The target was the Stress responsive A/B Barrel Domain from Bauldia: MHTHTVFFWLKDDVDESGSEAFWKGLDLLTREPHVRDRRIGKPAATSRDVVDSTYACAIVLRFDDLSDHDAYQVSDEHQAFLDACLGMISRVQVYDVAETD

The starting antibody Fv, numbered sequentially along each chain, was: VH: EVQLVESGGGLVQPGGSLRLSCAASGFTISYSSIHWVRQAPGKGLEWVASIQNFVGLTSYADSVKGRFTISADTSKNTAYLQMNSLRAEDTAVYYCARSRYYGFGGPGGIAYWGQGTLVTVSS VL: DIQMTQSPSSLSASVGDRVTITCRASQSIDNYLAWYQQKPGKAPKLLIYSASYLQSGVPSRFSGSRSGTDFTLTISSLQPEDFATYYCQQYDYSRFGFTFGQGTKVEIK

A model of the two together, with the target as the first chain:
Amino acid sequence: MHTHTVFFWLKDDVDESGSEAFWKGLDLLTREPHVRDRRIGKPAATSRDVVDSTYACAIVLRFDDLSDHDAYQVSDEHQAFLDACLGMISRVQVYDVAETD
Amino acid sequence: EVQLVESGGGLVQPGGSLRLSCAASGFTISYSSIHWVRQAPGKGLEWVASIQNFVGLTSYADSVKGRFTISADTSKNTAYLQMNSLRAEDTAVYYCARSRYYGFGGPGGIAYWGQGTLVTVSS
Amino acid sequence: DIQMTQSPSSLSASVGDRVTITCRASQSIDNYLAWYQQKPGKAPKLLIYSASYLQSGVPSRFSGSRSGTDFTLTISSLQPEDFATYYCQQYDYSRFGFTFGQGTKVEIK
């Protein structure tokens, strides 16, 4: 099991139509056939000092193994997402987790 | 192989309209950005319009906003540029183009270009 | 829109010369800059993308670099086939559309 978690920060000048396109891009990206399970969201309304709520969007994707994750990374959907959306992103933070069960 | 073929250019009077087509083969335009770039005789390259088919986003140069419309028909794998209220300064070769697939090195420029189609706006 | 200021507008050079062409963006465009070569009657050809990465099939004598909003195309040893017009282009199009520089014509001396 491989869990791929990504947090996105958007550039300050991304307007409402750009934001809508970005969310559509995430929806289409995360339907890529190797993705077994997907979660997409915004920062939750929590406020402890250790909580980083500065990102705009997050995805949590599950893959059966690293090979499927690698296939996703080179997929047409992934390339189309980067083509459409990379220019809107100011920062990306990725956490890749190998499950211990 | 990736190919882009423009068509629909020709002679048109000022104030007239023309629709350019860009037929794509070797890739599916629904996953691609398609661009129109023009070049007036003896002049440099000028971006005209883009469509991000994956997310449905369109963008236009200020010189053509309100007069030109970019669109795509993904079932025909074809992009279009509808040009209205044409002016003499719109005279140019119009190229259809596609962004490079991402790989090592991050985002790409425009790697695939058609042959161009000539639009002449003259009385 | 963002402006791309390209210089020089033309230059004369001999085979074997080192040629440098510069392009300045009016605002930050990150690394979203490409260089193109165009010969008369032909479509442009992508040389460099992401400011410094060489497109497949482009000779290694071409290189690109960035310092802030200033970008440079270098041809280390000019060849006969390199006499052409060169354009820079920003492609942060989700924010600014695309913008080409005015071009630099490289002519035989």
């Amino acid at each position: 099991m491989h869990t791929h978690t990504v947090f996105f920060w958007l550039k300050d000048d991304v307007d409402e139509s750009g934001s809508e396109a970005f969310w559509k891009g995430l929806d289409l990206l995360t339907r890529e056939p190797h993705v077994r399970d997907r979660r997409i969201g915004k920062p939750a309304a929590t406020s402890r000092d250790v909580v980083d709520s500065t990102y705009a969007c997050a995805i949590v994707l599950r893959f059966d193994d690293l090979s499927d994750h690698d296939a996703y990374q080179v997929s047409d959907e992934h390339q189309a997402f980067l083509d459409a959306c990379l220019g809107m992103i100011s920062r990306v933070q990725v956490y890749d987790v190998a499950e211990t069960d | 192989e990736v190919q882009l073929v423009e068509s629909g250019g020709g002679l048109v009077q000022p104030g007239g309209s023309l629709r350019l087509s860009c037929a794509a083969s070797g890739f599916t335009i629904s996953y691609s950005s398609i661009h129109w770039v023009r070049q007036a005789p003896g002049k440099g390259l000028e971006w005209v319009a883009s469509i991000q088919n994956f997310v449905g986003l369109t963008s236009y140069a200020d010189s053509v906003k309100g007069r030109f419309t970019i669109s795509a028909d993904t079932s025909k794998n074809t992009a279009y540029l509808q040009m209205n209220s044409l002016r003499a300064e719109d005279t140019a070769v119009y190229y259809c183009a596609r962004s490079r697939y991402y790989g090592f090195g991050g985002p790409g420029g425009i790697a695939y270009w058609g042959q161009g189609t000539l639009v002449t706006v003259s009385s | 829109d963002i402006q791309m200021t390209q210089s020089p507008s033309s230059l004369s050079a001999s085979v074997g010369d080192r040629v440098t062409i510069t392009c300045r963006a009016s605002q930050s465009i990150d690394n979203y800059l490409a260089w193109y070569q165009q010969k008369p009657g032909k479509a442009p050809k992508l040389l460099i993308y992401s400011a410094s990465y060489l497109q497949s099939g482009v000779p290694s004598r071409f290189s690109g670099s960035r310092s802030g909003t200033d970008f440079t195309l270098t041809i280390s040893s000019l060849q006969p086939e390199d006499f052409a017009t060169y354009y820079c282009q920003q492609y942060d199009y989700s924010r600014f559309g695309f913008t080409f520089g005015q071009g630099t014509k490289v002519e035989i001396k």

Every structure and effect on binding here was predicted by computer, not measured.

The first trial changed heavy F to I at position 104, in CDR-H3, where the phenylalanine had no consistent contact with the target. Predicted binding strength was level with that of the starting design, which remained the reference, the best design so far. The isoleucine found no steady partner either, suggesting that this position lay outside the interface.

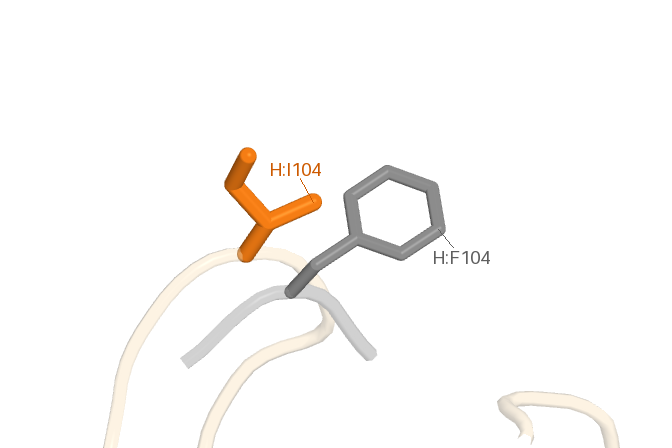
Heavy F to I at position 104, with the old side chain gray and the new one orange; target residues, otherwise blue, are too distant to appear. In every panel, a dashed line is a polar contact in that particular model; only those that persist from model to model count as bonds in the text.

The second trial changed heavy F to Y at position 54, in CDR-H2, where the ring rested against target L28, A80 and F81. Swapped into the reference, tyrosine impaired predicted binding. The variant could not be placed reliably on the target, so its contacts were unknown, but an added hydroxyl may have suited this nonpolar patch poorly.

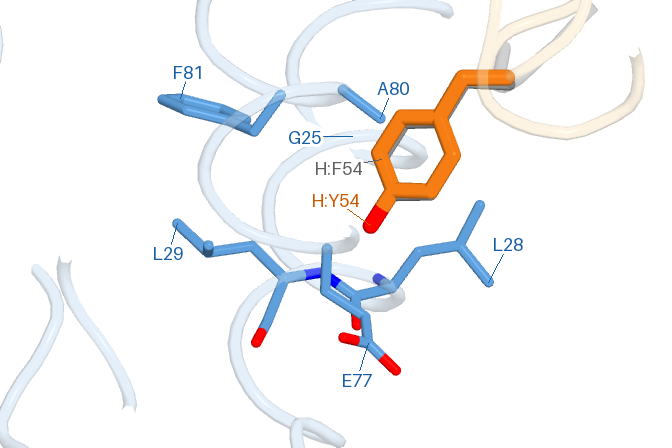
Heavy F to Y at position 54, with target L28, A80 and F81.

The third trial changed heavy F to L at position 54, offering the same target residues a smaller, branched side chain. This produced a loss in predicted binding. No dependable binding arrangement emerged. Since leucine is also hydrophobic, the size or flatness of the ring probably mattered too.

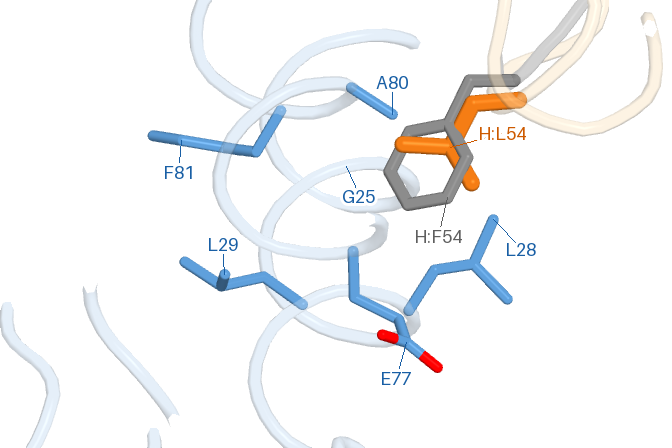
Heavy F to L at position 54, with target L28, A80 and F81.

The fourth trial changed heavy S to Q at position 99, in CDR-H3, where serine only grazed target D83. Computed binding strength was lower than for the reference. The placement of the variant was uncertain, leaving no contacts to explain the loss.

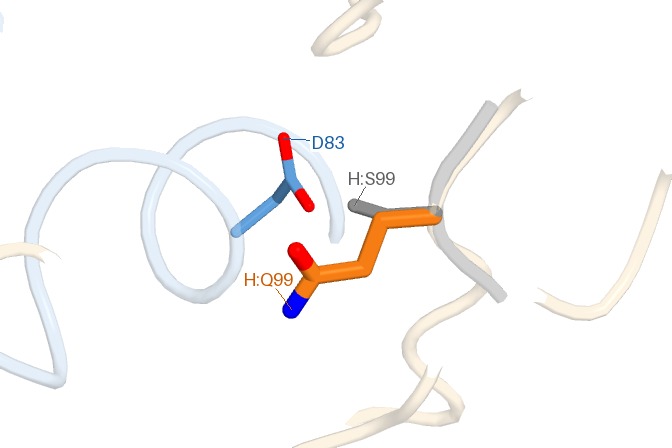
Heavy S to Q at position 99, beside target D83.

The fifth trial changed heavy S to R at position 99, replacing the same serine at the edge of target D83. The substitution greatly boosted predicted binding, and the variant became the reference. Heavy R99 formed a salt bridge with target D83, and heavy Q52 gained a hydrogen bond to that aspartate, while light R95 stopped packing against target D13. Given the result with neutral glutamine, the benefit probably came from combining reach with positive charge.

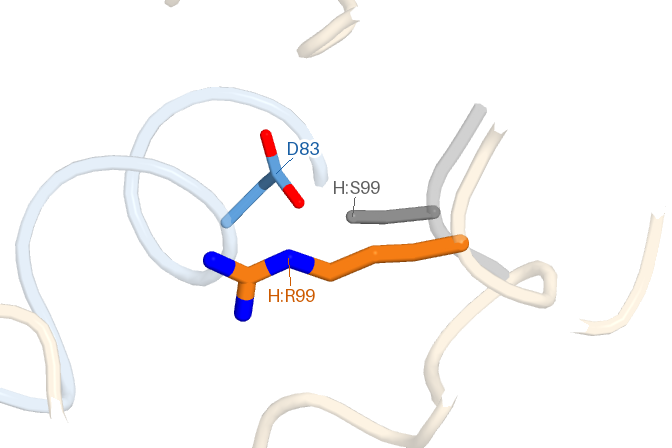
Heavy S to R at position 99, beside target D83.

The sixth trial changed light Y to G at position 93, in CDR-L3, where tyrosine lay against target G87. This produced no net change in predicted binding and was not kept. The glycine only brushed target G87, and heavy Q52 lost its hydrogen bond to target D83. Apparently neither that bond nor the ring contributed much.

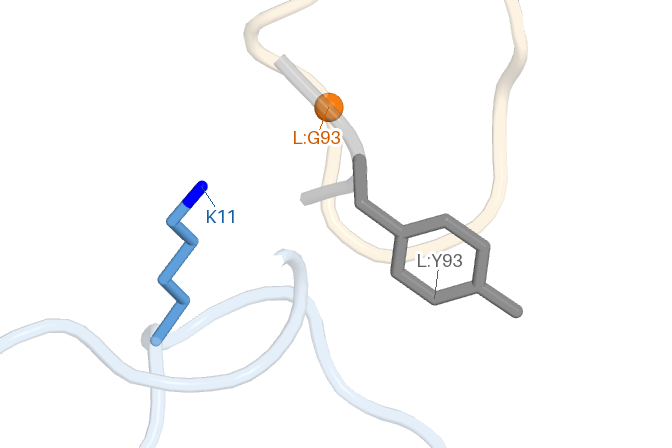
Light Y to G at position 93, with target K11 and the old binder overlaid on the new pose.

The seventh trial changed heavy Y to Q at position 102, in CDR-H3, where the tyrosine's backbone hydrogen-bonded to target Q79. Modelled binding strength was about level, so the reference stood. Glutamine packed against target Q79 instead, light R95 regained its packing on target D13, and heavy Q52 lost its bond to target D83. These shifts may have cancelled out.

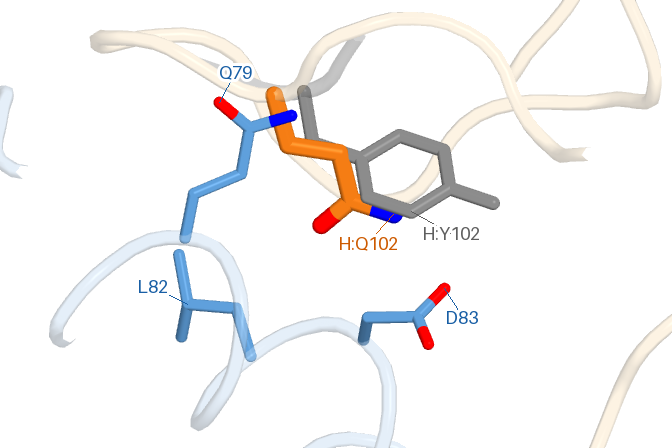
Heavy Y to Q at position 102, with target Q79, L82 and D83.

The eighth trial changed light Y to F at position 93, removing the hydroxyl from the ring that touched target G87. Swapped into the reference, phenylalanine did not appreciably alter predicted binding, and tyrosine stayed. The new ring made no lasting target contact, again suggesting that packing here was dispensable.

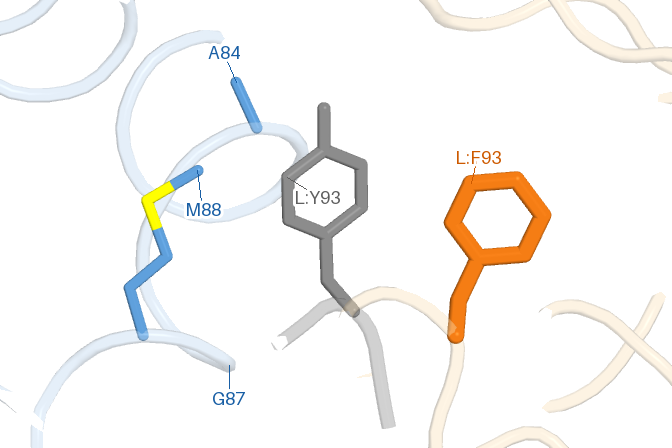
Light Y to F at position 93, with target A84, G87 and M88.

The ninth trial changed heavy Y to R at position 31, in CDR-H1, where tyrosine lay across target D76, E77 and A80. The substitution produced a loss in computed binding. Arginine packed against target E77 and formed a salt bridge with it, but gave up target D76 and A80, and the bond from heavy Q52 to target D83 disappeared. A charge pair apparently could not replace the ring's broad coverage.

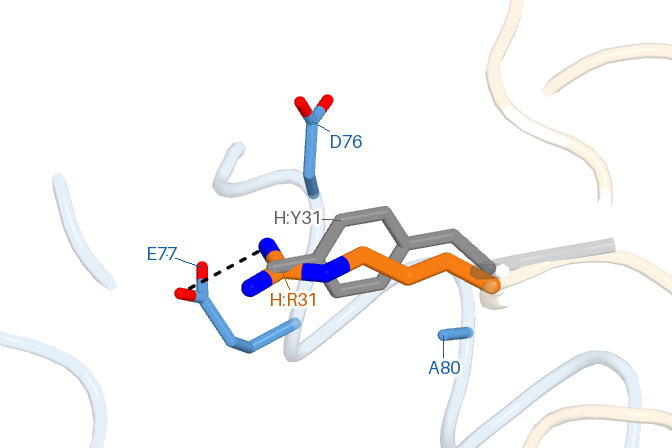
Heavy Y to R at position 31, with target D76, E77 and A80.

The tenth trial changed heavy F to R at position 54, where phenylalanine still sat against target L28, A80 and F81. Predicted binding strength was far lower than for the reference. No trustworthy pose was obtained, but placing a charge against nonpolar residues would likely cost it favorable contacts with water and offer little in return.

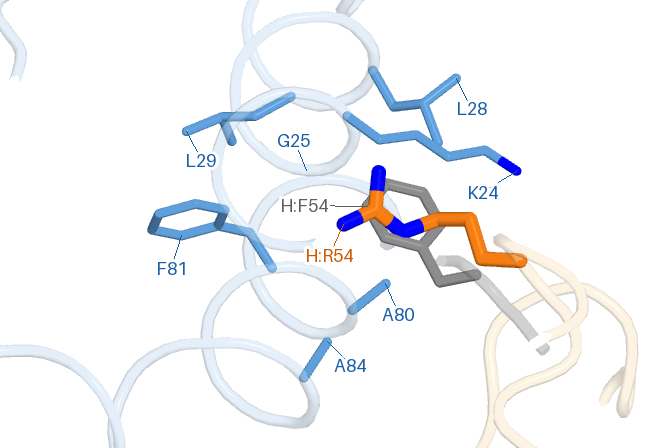
Heavy F to R at position 54, overlaid on the earlier design's pose, with target L28, A80, F81 and A84.

The eleventh trial changed heavy Q to W at position 52, in CDR-H2, where glutamine hydrogen-bonded to target D83 and touched target A84. Tryptophan boosted predicted binding and joined heavy R99 in a new reference. It packed against both target residues and hydrogen-bonded to the backbone and side chain of D83. Nearby, heavy Y31 gained packing on target L28 and a hydrogen bond to target E77, while heavy F54 traded target F81 for D83. The indole probably helped by pairing a hydrogen bond donor with a large, rigid surface.

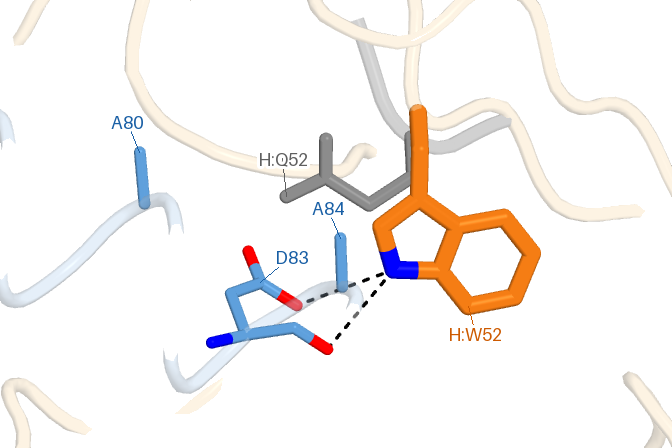
Heavy Q to W at position 52, with target A80, D83 and A84.

The twelfth trial changed heavy F to K at position 54, whose ring now contacted target L28, A80, D83 and A84. Introduced into the reference, lysine produced a large loss in predicted binding. It retained only target L28. Heavy Y31 lost its newly gained contacts, and heavy W52 lost its bond to the target D83 side chain. Like the earlier substitutions here, this pointed to a need for a nonpolar ring, which may also have steadied its neighbors.

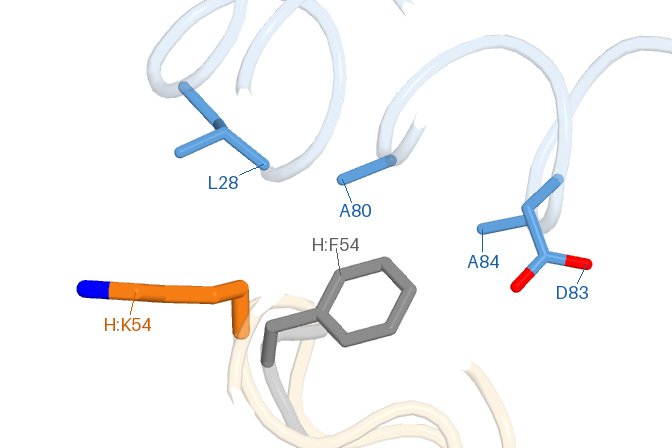
Heavy F to K at position 54, with target L28, A80, D83 and A84.

The thirteenth trial changed heavy S to A at position 33, in CDR-H1, where serine hydrogen-bonded to target D83 through both backbone and side chain. Computed binding strength fell far below that of the reference. Alanine kept only the backbone bond, and heavy F54 no longer packed against target D83. The small hydroxyl seemed crucial, perhaps because a carboxylate enclosed by an interface needs donors to replace displaced water.

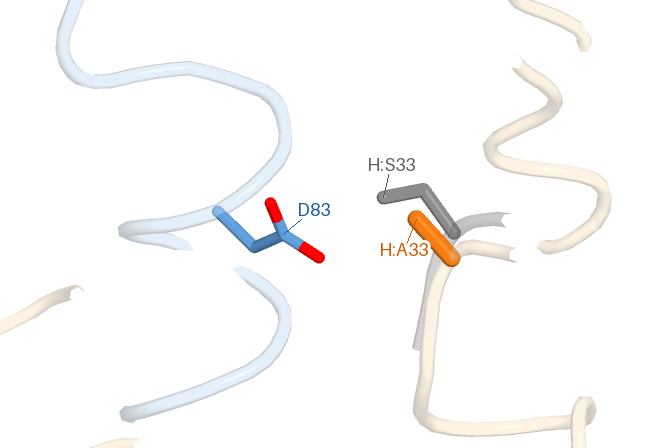
Heavy S to A at position 33, beside target D83.

The fourteenth trial changed heavy R to H at position 99, the site of the salt bridge to target D83. Swapped into the reference, histidine impaired modelled binding. It scarcely reached the aspartate, heavy W52 lost its bond to that side chain, and heavy Y31 lost its packing on target L28 and its bond to target E77. Shorter and mostly neutral, histidine probably lacked both of arginine's advantages.

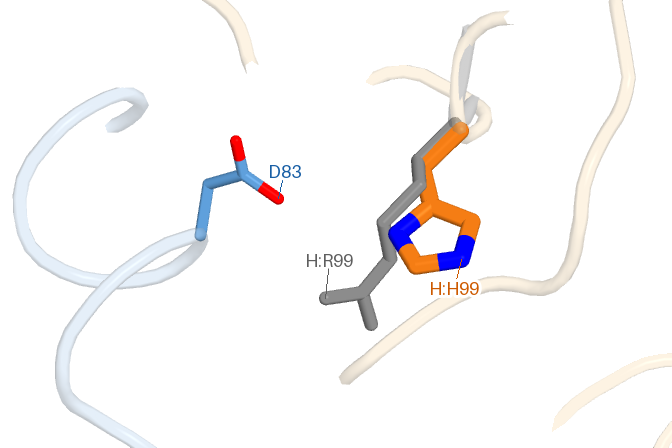
Heavy R to H at position 99, beside target D83.

The fifteenth trial changed heavy W to N at position 52, where tryptophan covered target D83 and A84 and hydrogen-bonded to the former. This produced a large loss in predicted binding. Asparagine still bonded to the target D83 side chain and touched target A84, but lacked the backbone bond and packing at D83. The contacts of heavy Y31 and F54 also reverted to their earlier pattern. A donor without the indole's bulk seemed insufficient.

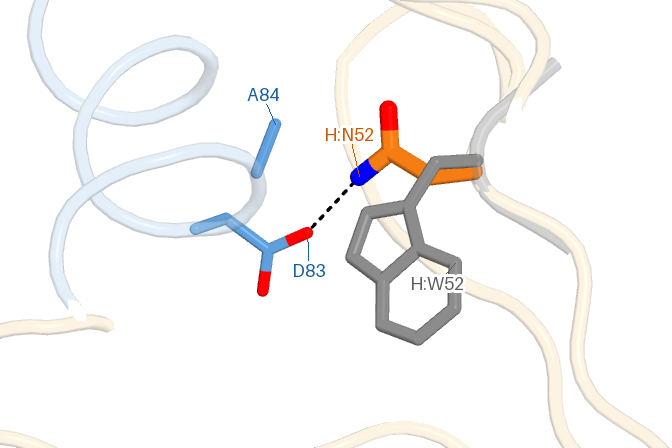
Heavy W to N at position 52, with target D83 and A84.

The sixteenth trial changed heavy Y to R at position 101, in CDR-H3, where tyrosine made only glancing contact with target Q79. Predicted binding strength was higher, and this variant became the reference. Arginine formed a salt bridge with target D76, hydrogen-bonded to the backbone of target V74 and packed against target Q79. Its long, charged side chain likely reached partners the ring had missed, with little packing to sacrifice.

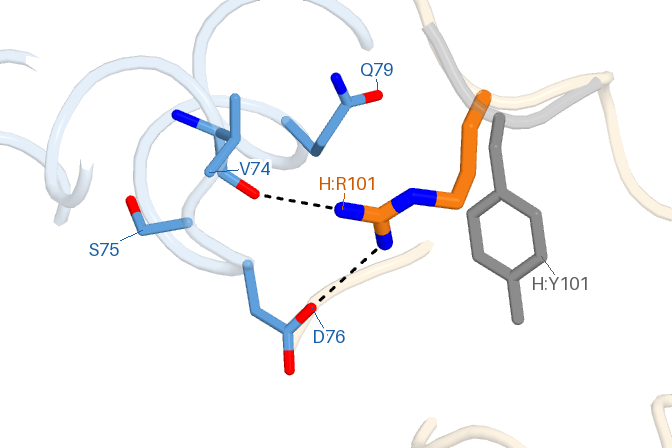
Heavy Y to R at position 101, with target V74, S75, D76 and Q79.

The seventeenth trial again changed light Y to G at position 93, where tyrosine now only skimmed target D83 and G87. The substitution left predicted binding essentially unaltered and was not adopted. Glycine kept a faint contact with target G87, consistent with a peripheral role for this position.

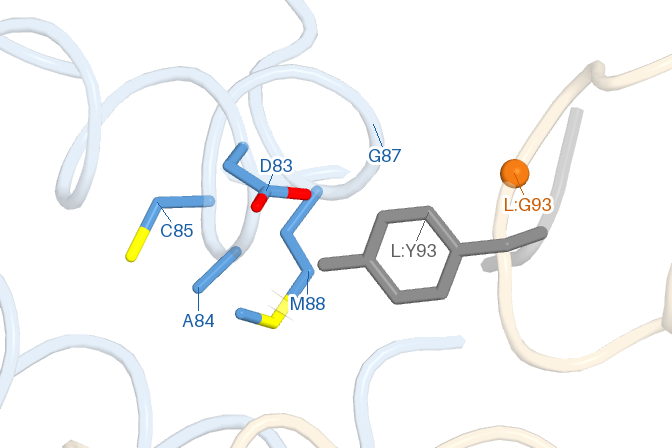
Light Y to G at position 93, with target D83, A84, G87 and M88.

The best design overall combined heavy Q to W at position 52, heavy S to R at position 99 and heavy Y to R at position 101. It had a confidently modelled interface and was predicted to bind far better than the start: VH: EVQLVESGGGLVQPGGSLRLSCAASGFTISYSSIHWVRQAPGKGLEWVASIWNFVGLTSYADSVKGRFTISADTSKNTAYLQMNSLRAEDTAVYYCARRRRYGFGGPGGIAYWGQGTLVTVSS VL: DIQMTQSPSSLSASVGDRVTITCRASQSIDNYLAWYQQKPGKAPKLLIYSASYLQSGVPSRFSGSRSGTDFTLTISSLQPEDFATYYCQQYDYSRFGFTFGQGTKVEIK

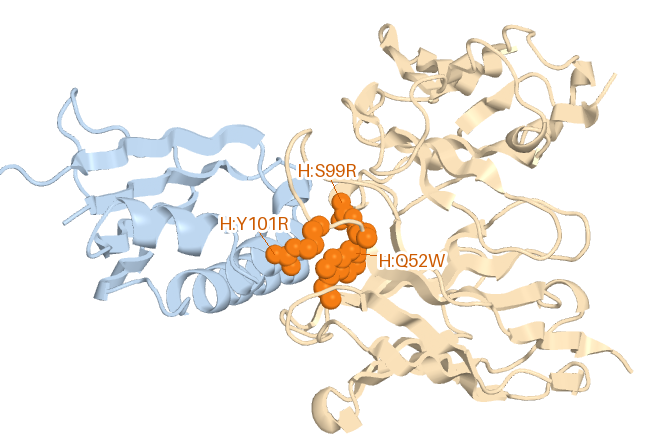
The final complex, with the target pale blue, the binder pale orange and the side chains that differ from the start as orange spheres.

The predictions favored a binder that surrounded target D83 with complementary groups: a hydroxyl at heavy 33, a large aromatic donor at heavy 52 and a long, positive side chain at heavy 99. They also favored arginine at heavy 101 to reach target D76, phenylalanine at heavy 54 against target L28, A80 and A84, and the broad packing of tyrosine at heavy 31. Heavy 102, heavy 104 and light 93 tolerated the substitutions tried but gained nothing from them. Other contacts, such as the salt bridge between light D92 and target K11, went untested.

The predictions disfavored removing or shortening the donors around target D83, and replacing heavy F54 with a charged, more polar or smaller side chain. Positive charge improved computed binding where it turned a marginal contact into a salt bridge, and weakened it where it displaced a well-packed aromatic ring.